An exposed phenylalanine marked the binding site on the target, a MEDS domain-containing protein from Nitrososphaerota. It lay on a helix that ran from a hydrophobic patch to a cluster of charges, flanked by the N-terminal loop and a strand. All structures and effects on binding described here were computed, not measured.

Target sequence: MLVMISSDFKQSLAISRLCDDILESNERIFFVSSINYNGRVFESRSRNDSVLTKLSKSETEMFFMQRTLQTSLSKEFDDIVGPLNFITVQRETFLELIFPYTEGLILVVCDLDVVPNYLAKRILFVLRDFDWASKNSQIYNA

Starting minibinder, 74 residues: SEGRRIIDKLNRLILRTFKKFHPGISEELFDEVKRQFAEMADRLLALNGGRANMAEVEEAVAEILERARARILS

Predicted complex (target, then binder):
Amino acid sequence: MLVMISSDFKQSLAISRLCDDILESNERIFFVSSINYNGRVFESRSRNDSVLTKLSKSETEMFFMQRTLQTSLSKEFDDIVGPLNFITVQRETFLELIFPYTEGLILVVCDLDVVPNYLAKRILFVLRDFDWASKNSQIYNA
Amino acid sequence: SEGRRIIDKLNRLILRTFKKFHPGISEELFDEVKRQFAEMADRLLALNGGRANMAEVEEAVAEILERARARILS
């Protein structure tokens, strides 16, 4: 690269690619979001008619903050019972999967007819590749 | 073609990221950047027989973005 591109720009590009790759990996996923450790949305991708579009801006912000808090509380015992891999939330209308990763958490929302543990294991492979690339100062490529 | 698909995916990612870093960018300037990316893709694929040379693409992208950044900051 002949022009200096900031490390923040490169990291943002990598997270954007990660969210796209997760969304594209399974047609039953209709929402993917990267949420930082402060509960702020960093990236968000959806297919048409996401149920989350029914939320106001403030309700959306609270929804994401709650997932951040839930993840943080669940990780309190990592040193004793092992690191948290993911959280599953099953609603009558959709399934949520929440994954801690190096930049915060990934929220995935998908159809109820998904097998949660199978999808979660696939996404964990993608996140481990992302974490490895980030740790070794490499640009994530799917 | 495979080369077009690769460049188009990279361009979409870069354009979204650039707009995130410059949320006040005018629609006129952002549309111009999009047009420059499309022209660059056409030119570089034609030069390479439909194949993507990623070093050339990265260099062209960086040049387009630096010029756009300069216009935003001026």

On binder helix 1, Ile14, Thr17, Phe18 and Phe21 covered the patch around target Phe9 and Leu13, while Lys9, Arg16 and Lys20 formed salt bridges. Helix 3 touched target Met1. Each variant was made from, and ranked against, the best design so far, called the reference.

In trial 1, R16D+K20V was predicted to weaken binding. Binder Arg16 had paired with target Asp20, and binder Lys20 with target Glu43. The variant could not be placed reliably, but both positive charges were gone, and an aspartate facing Asp20 would probably be repelled.

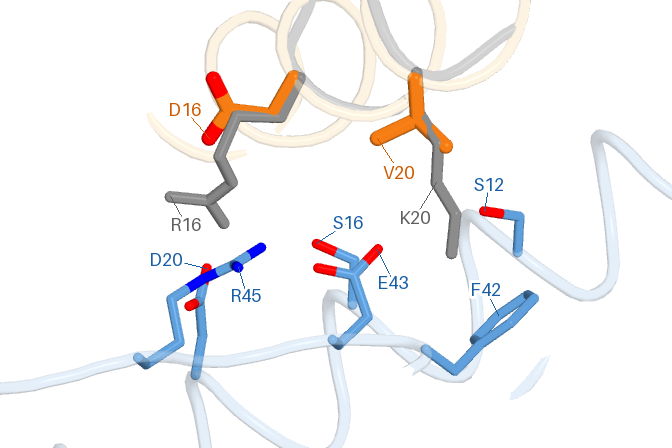
R16D+K20V overlaid on the reference pose near target Asp20 and Glu43, with old side chains gray, new ones orange and target residues blue. These views use one predicted model apiece and draw its polar contacts as dashes; the text goes by what most predictions agree on, which may be fewer bonds.

The calculation disfavored R16Y+F18V in trial 2 and gave no dependable pose. Tyrosine could not replace the salt bridge to target Asp20, and valine offered less surface where binder Phe18 had met target Phe9. Either substitution could have been responsible.

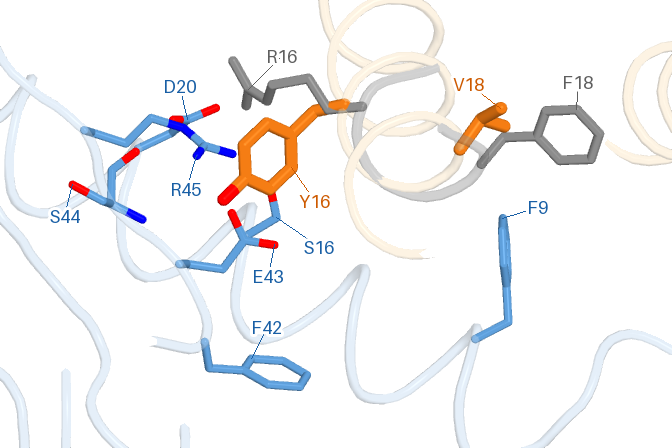
R16Y+F18V overlaid on the reference pose, beside target Phe9, Ser16, Asp20 and Arg45.

Trial 3, K20L+F21Q, gave a poorer predicted binder of uncertain placement. Leucine lacked the amine with which binder Lys20 had engaged target Glu43 and the Phe42 backbone. Glutamine removed a ring that had rested against target Asp8, Phe9 and Ser12.

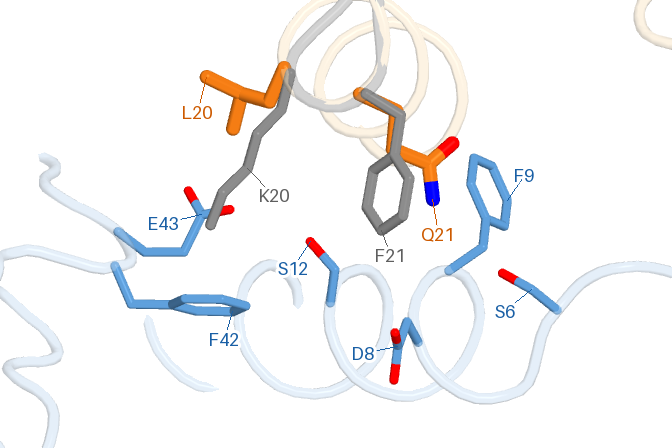
K20L+F21Q on the reference pose, with target Asp8, Phe9, Phe42 and Glu43.

Predicted binding was reduced by R16L+E66F in trial 4. Binder Glu66, on helix 3, had made no consistent contact, whereas Arg16 had formed polar links to target Ser16 and Asp20. Losing these seemed the likelier cause, although no reliable complex was available to check.

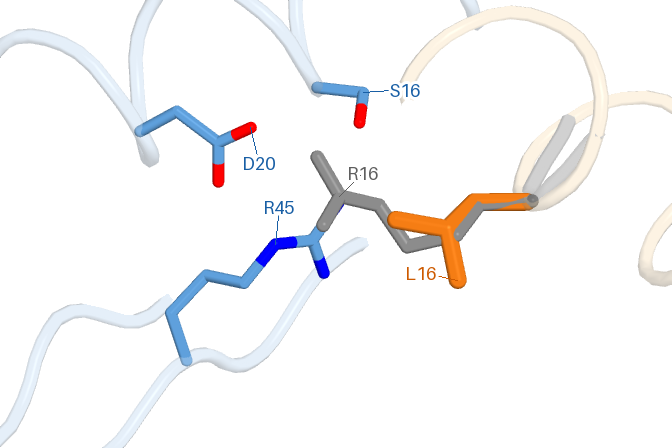
R16L on the reference pose, facing target Ser16, Asp20 and Arg45.

In trial 5, K9H+T17I was expected to hurt. Binder Lys9 had bridged target Asp21 and Glu24, and binder Thr17 had nestled among target Phe9, Ser12 and Leu13. The new contacts were unresolved; a shorter, mostly neutral histidine may have lost the bridges, or isoleucine may have crowded the patch.

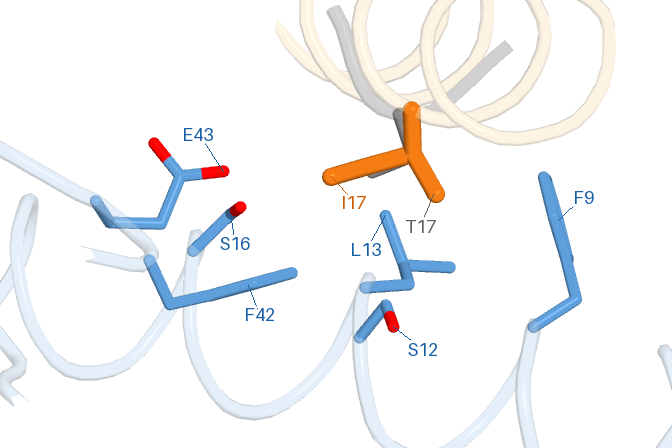
T17I among target Phe9, Ser12, Leu13 and Ser16.

Trial 6 tested F21Q alone, which was predicted to weaken binding. No well-defined pose emerged even with binder Lys20 intact. This suggested that a flexible, polar amide could not stand in for the broad aromatic face lying against target Phe9.

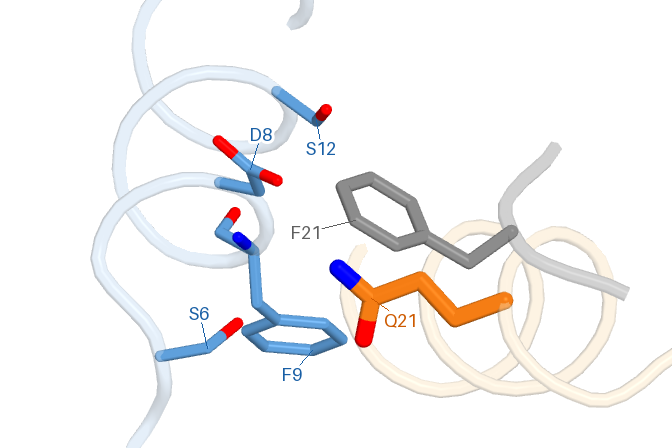
F21Q beside target Ser6, Asp8, Phe9 and Ser12.

L10Y+A62D was favored by the calculation in trial 7 and became the reference. On helix 1, Leu10 had lacked a stable partner, while Tyr10 just reached target Arg17. On helix 3, position 62 exchanged packing against target Met1 for a glancing contact with Met4. Such faint contacts did not explain the gain.

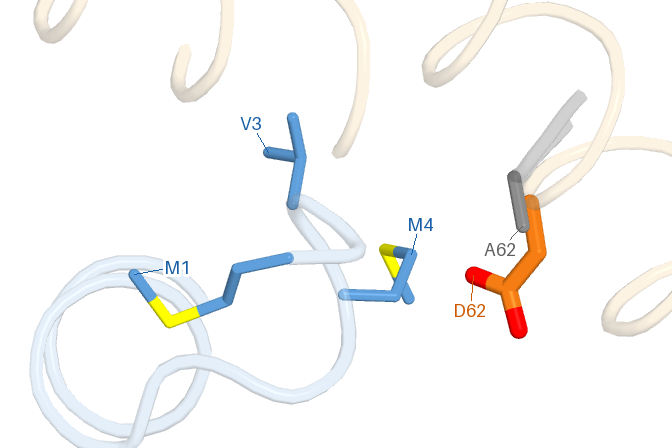
A62D near target Met1, Val3 and Met4.

With K9R in trial 8, predicted binding was essentially unchanged, and lysine was retained. Arginine kept the salt bridge to target Asp21, lost that to Glu24 and approached the positive target Arg17. Preserving the charge and one bridge was apparently enough here.

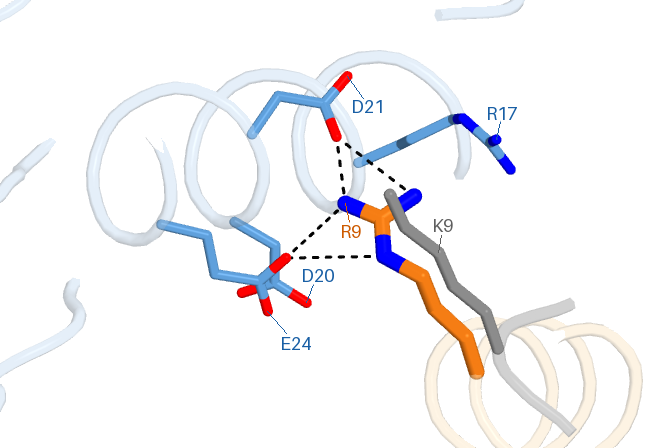
K9R with target Arg17, Asp20, Asp21 and Glu24.

Trial 9, F21Y+L65I, produced a much poorer predicted binder with no trustworthy pose. Tyrosine added a hydroxyl where binder Phe21 had fitted against target Asp8, Phe9 and Ser12, and isoleucine reshaped a helix 3 side chain that had touched target Met4. Either site may have been sensitive to shape.

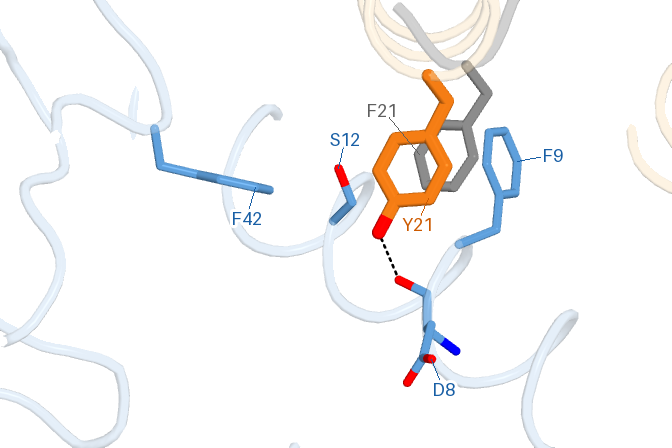
F21Y next to target Asp8, Phe9, Ser12 and Phe42.

In trial 10, D62A+R69E was predicted to strengthen binding, and both substitutions were carried forward. Restoring binder Ala62 removed a marginal contact with target Met4. Binder Arg69 had leaned on target Val3, whereas Glu69 only grazed Met4. Relocating the negative charge along helix 3 may have suited the target's loop, but the contacts left the cause unclear.

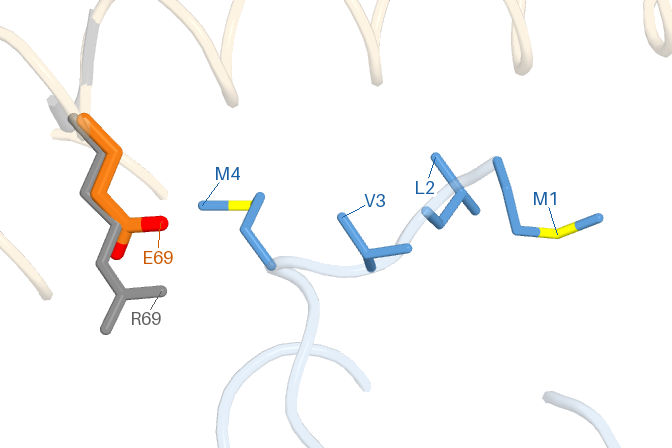
R69E alongside target Met1, Leu2, Val3 and Met4.

The calculation disfavored L13F+E66A in trial 11. Binder Phe13 kept leucine's contacts with target Ser16 and Arg17 and added Asp20, while binder Ala66 met target Leu2. However, binder Lys9 lost both salt bridges. The larger ring, one helical turn away, may have disrupted charge pairs worth more than the added packing.

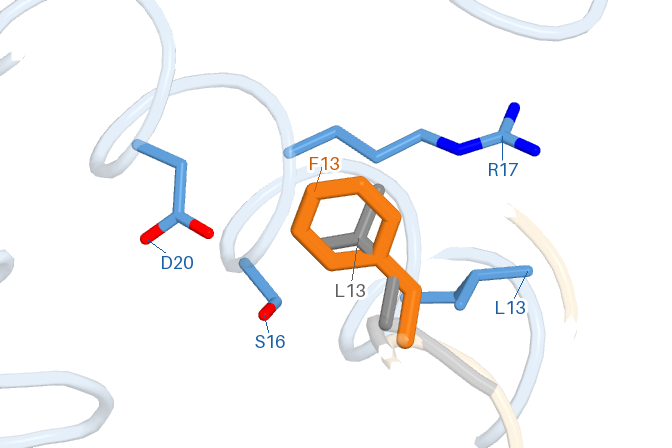
L13F opposite target Leu13, Ser16, Arg17 and Asp20.

Predicted binding was sharply reduced by F18K in trial 12. Binder Phe18 had lain against target Phe9, and the variant could not be positioned with confidence. The cost of burying a charge beside that hydrophobic ring was a plausible reason.

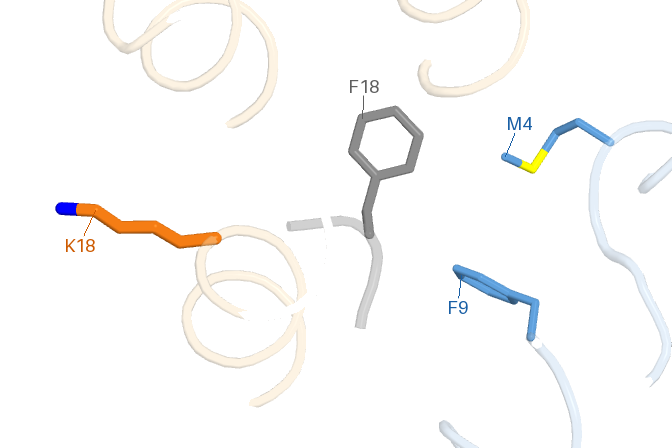
F18K overlaid on the reference pose, near target Met4 and Phe9.

Trial 13, L13A+F18A, gave a better predicted binder, which became the reference. Binder Ala13 only brushed target Leu13, Ser16, Arg17 and Asp20, and position 18 now met target Met4 instead of Phe9. Elsewhere, binder Lys9, Tyr10 and His22 gained packing against target Glu24, Arg17 and Met4, respectively. Smaller side chains may have let their neighbors settle closer, though neither substitution was tested alone.

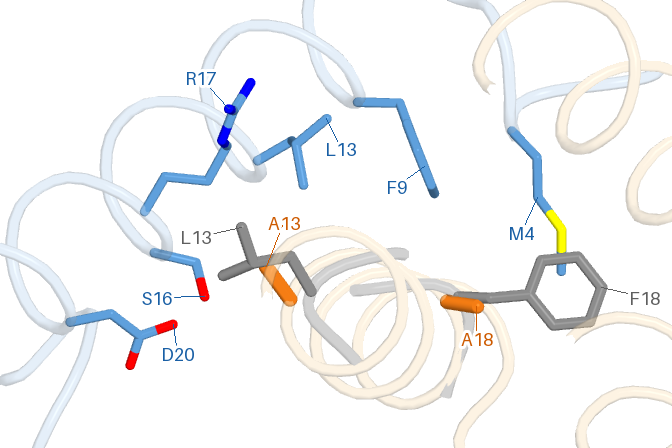
L13A+F18A with target Met4, Phe9, Leu13, Ser16, Arg17 and Asp20.

R16Y+F21W was strongly disfavored by the calculation in trial 14, and its placement was undetermined. The pair removed the salt bridge to target Asp20 and put a larger ring where binder Phe21 had contacted target Val3, Asp8, Phe9 and Ser12. Lost charge and crowding could both have contributed.

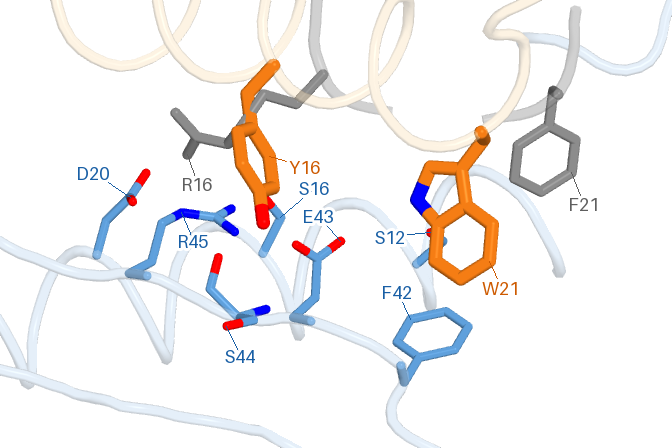
R16Y+F21W on the reference pose, near target Ser12, Ser16, Asp20 and Phe42.

In trial 15, K9R+A70G was predicted to weaken binding. Binder Arg9 still paired with target Asp21 and touched Glu24, but lacked the second salt bridge. Binder Gly70 gave up alanine's light contact with target Leu2. Because K9R had been neutral in an earlier background, suspicion fell on glycine, which tends to destabilize helices.

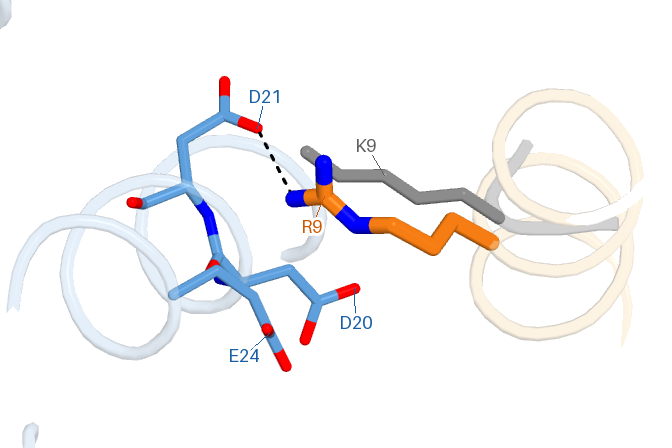
K9R facing target Asp20, Asp21 and Glu24.

I14V, in trial 16, was expected to help and was adopted. Valine, one carbon smaller, preserved the contact with target Leu13. Binder Arg5 gained a salt bridge to target Glu24, while binder Ala18 lost its packing against target Met4, consistent with a small shift of helix 1.

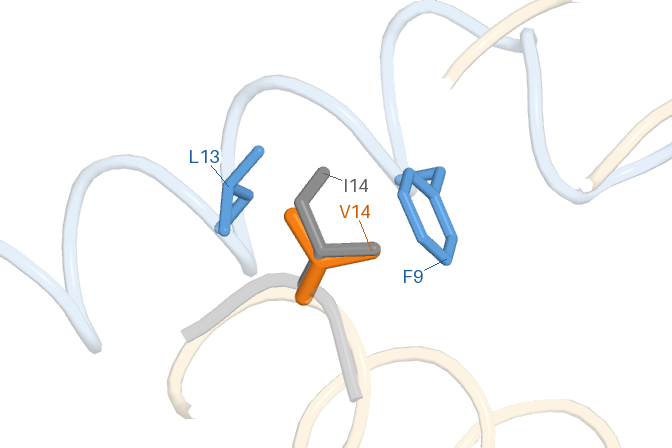
I14V beside target Phe9 and Leu13.

In trial 17, A13Y+K20Y greatly reduced predicted binding, and no credible pose was obtained. One tyrosine added bulk where binder Ala13 had skimmed the target helix. The other removed the amine that had engaged target Glu43 and the Phe42 backbone. Their effects could not be separated.

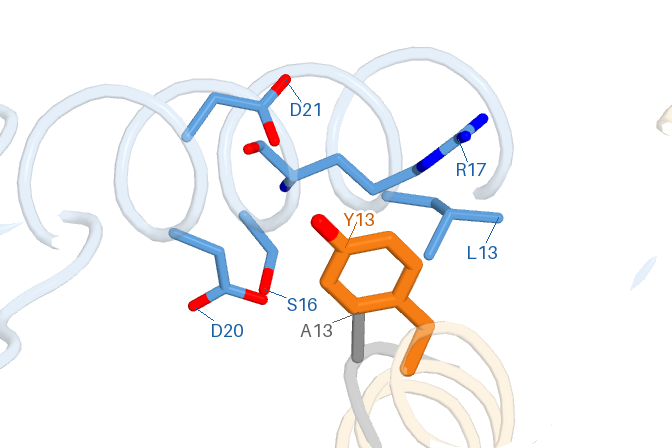
A13Y on the reference pose, opposite target Leu13, Ser16, Arg17 and Asp20.

The best design was that of trial 16, which differed from the start by L10Y+L13A+I14V+F18A+R69E. It was a far better predicted binder than the starting design, with a confidently modelled interface.

Final sequence: SEGRRIIDKYNRAVLRTAKKFHPGISEELFDEVKRQFAEMADRLLALNGGRANMAEVEEAVAEILERAEARILS

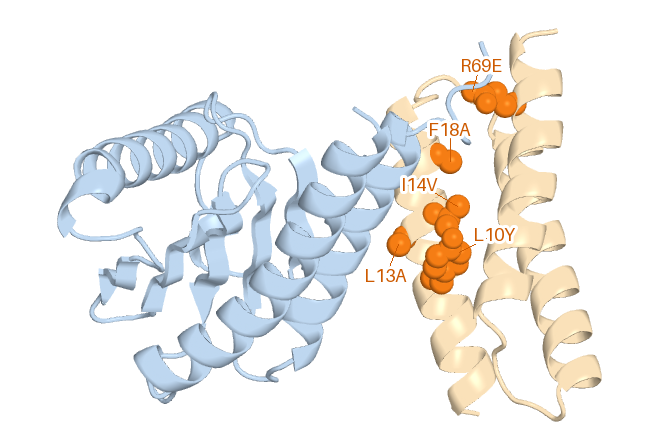
The final complex, with the target pale blue, the binder pale orange and side chains that differ from the start as orange spheres.

Overall, the predictions favored a binder helix with Phe21 and Thr17 against target Phe9, and a compact Val14 against target Leu13. Positive side chains bordered this patch: binder Arg5 and Lys9 for target Glu24 and Asp21, Arg16 for Asp20, and Lys20 for Glu43. Alanines at binder positions 13 and 18 were favored as a pair. In the final model, binder Tyr10 lay against target Leu13 and Arg17, while binder His22, Leu65, Glu66, Glu69 and Leu73 lined the target's N-terminal loop, with Glu69 hydrogen-bonded to the backbone of Val3 and Met4.

The clearest things to avoid in the binder, according to the predictions, were glutamine at position 21 and lysine at 18, both beside target Phe9. Variants with aromatic rings at 13, larger rings at 21, or replacements for Arg16 or Lys20 were also consistently disfavored, although that evidence came only from paired substitutions.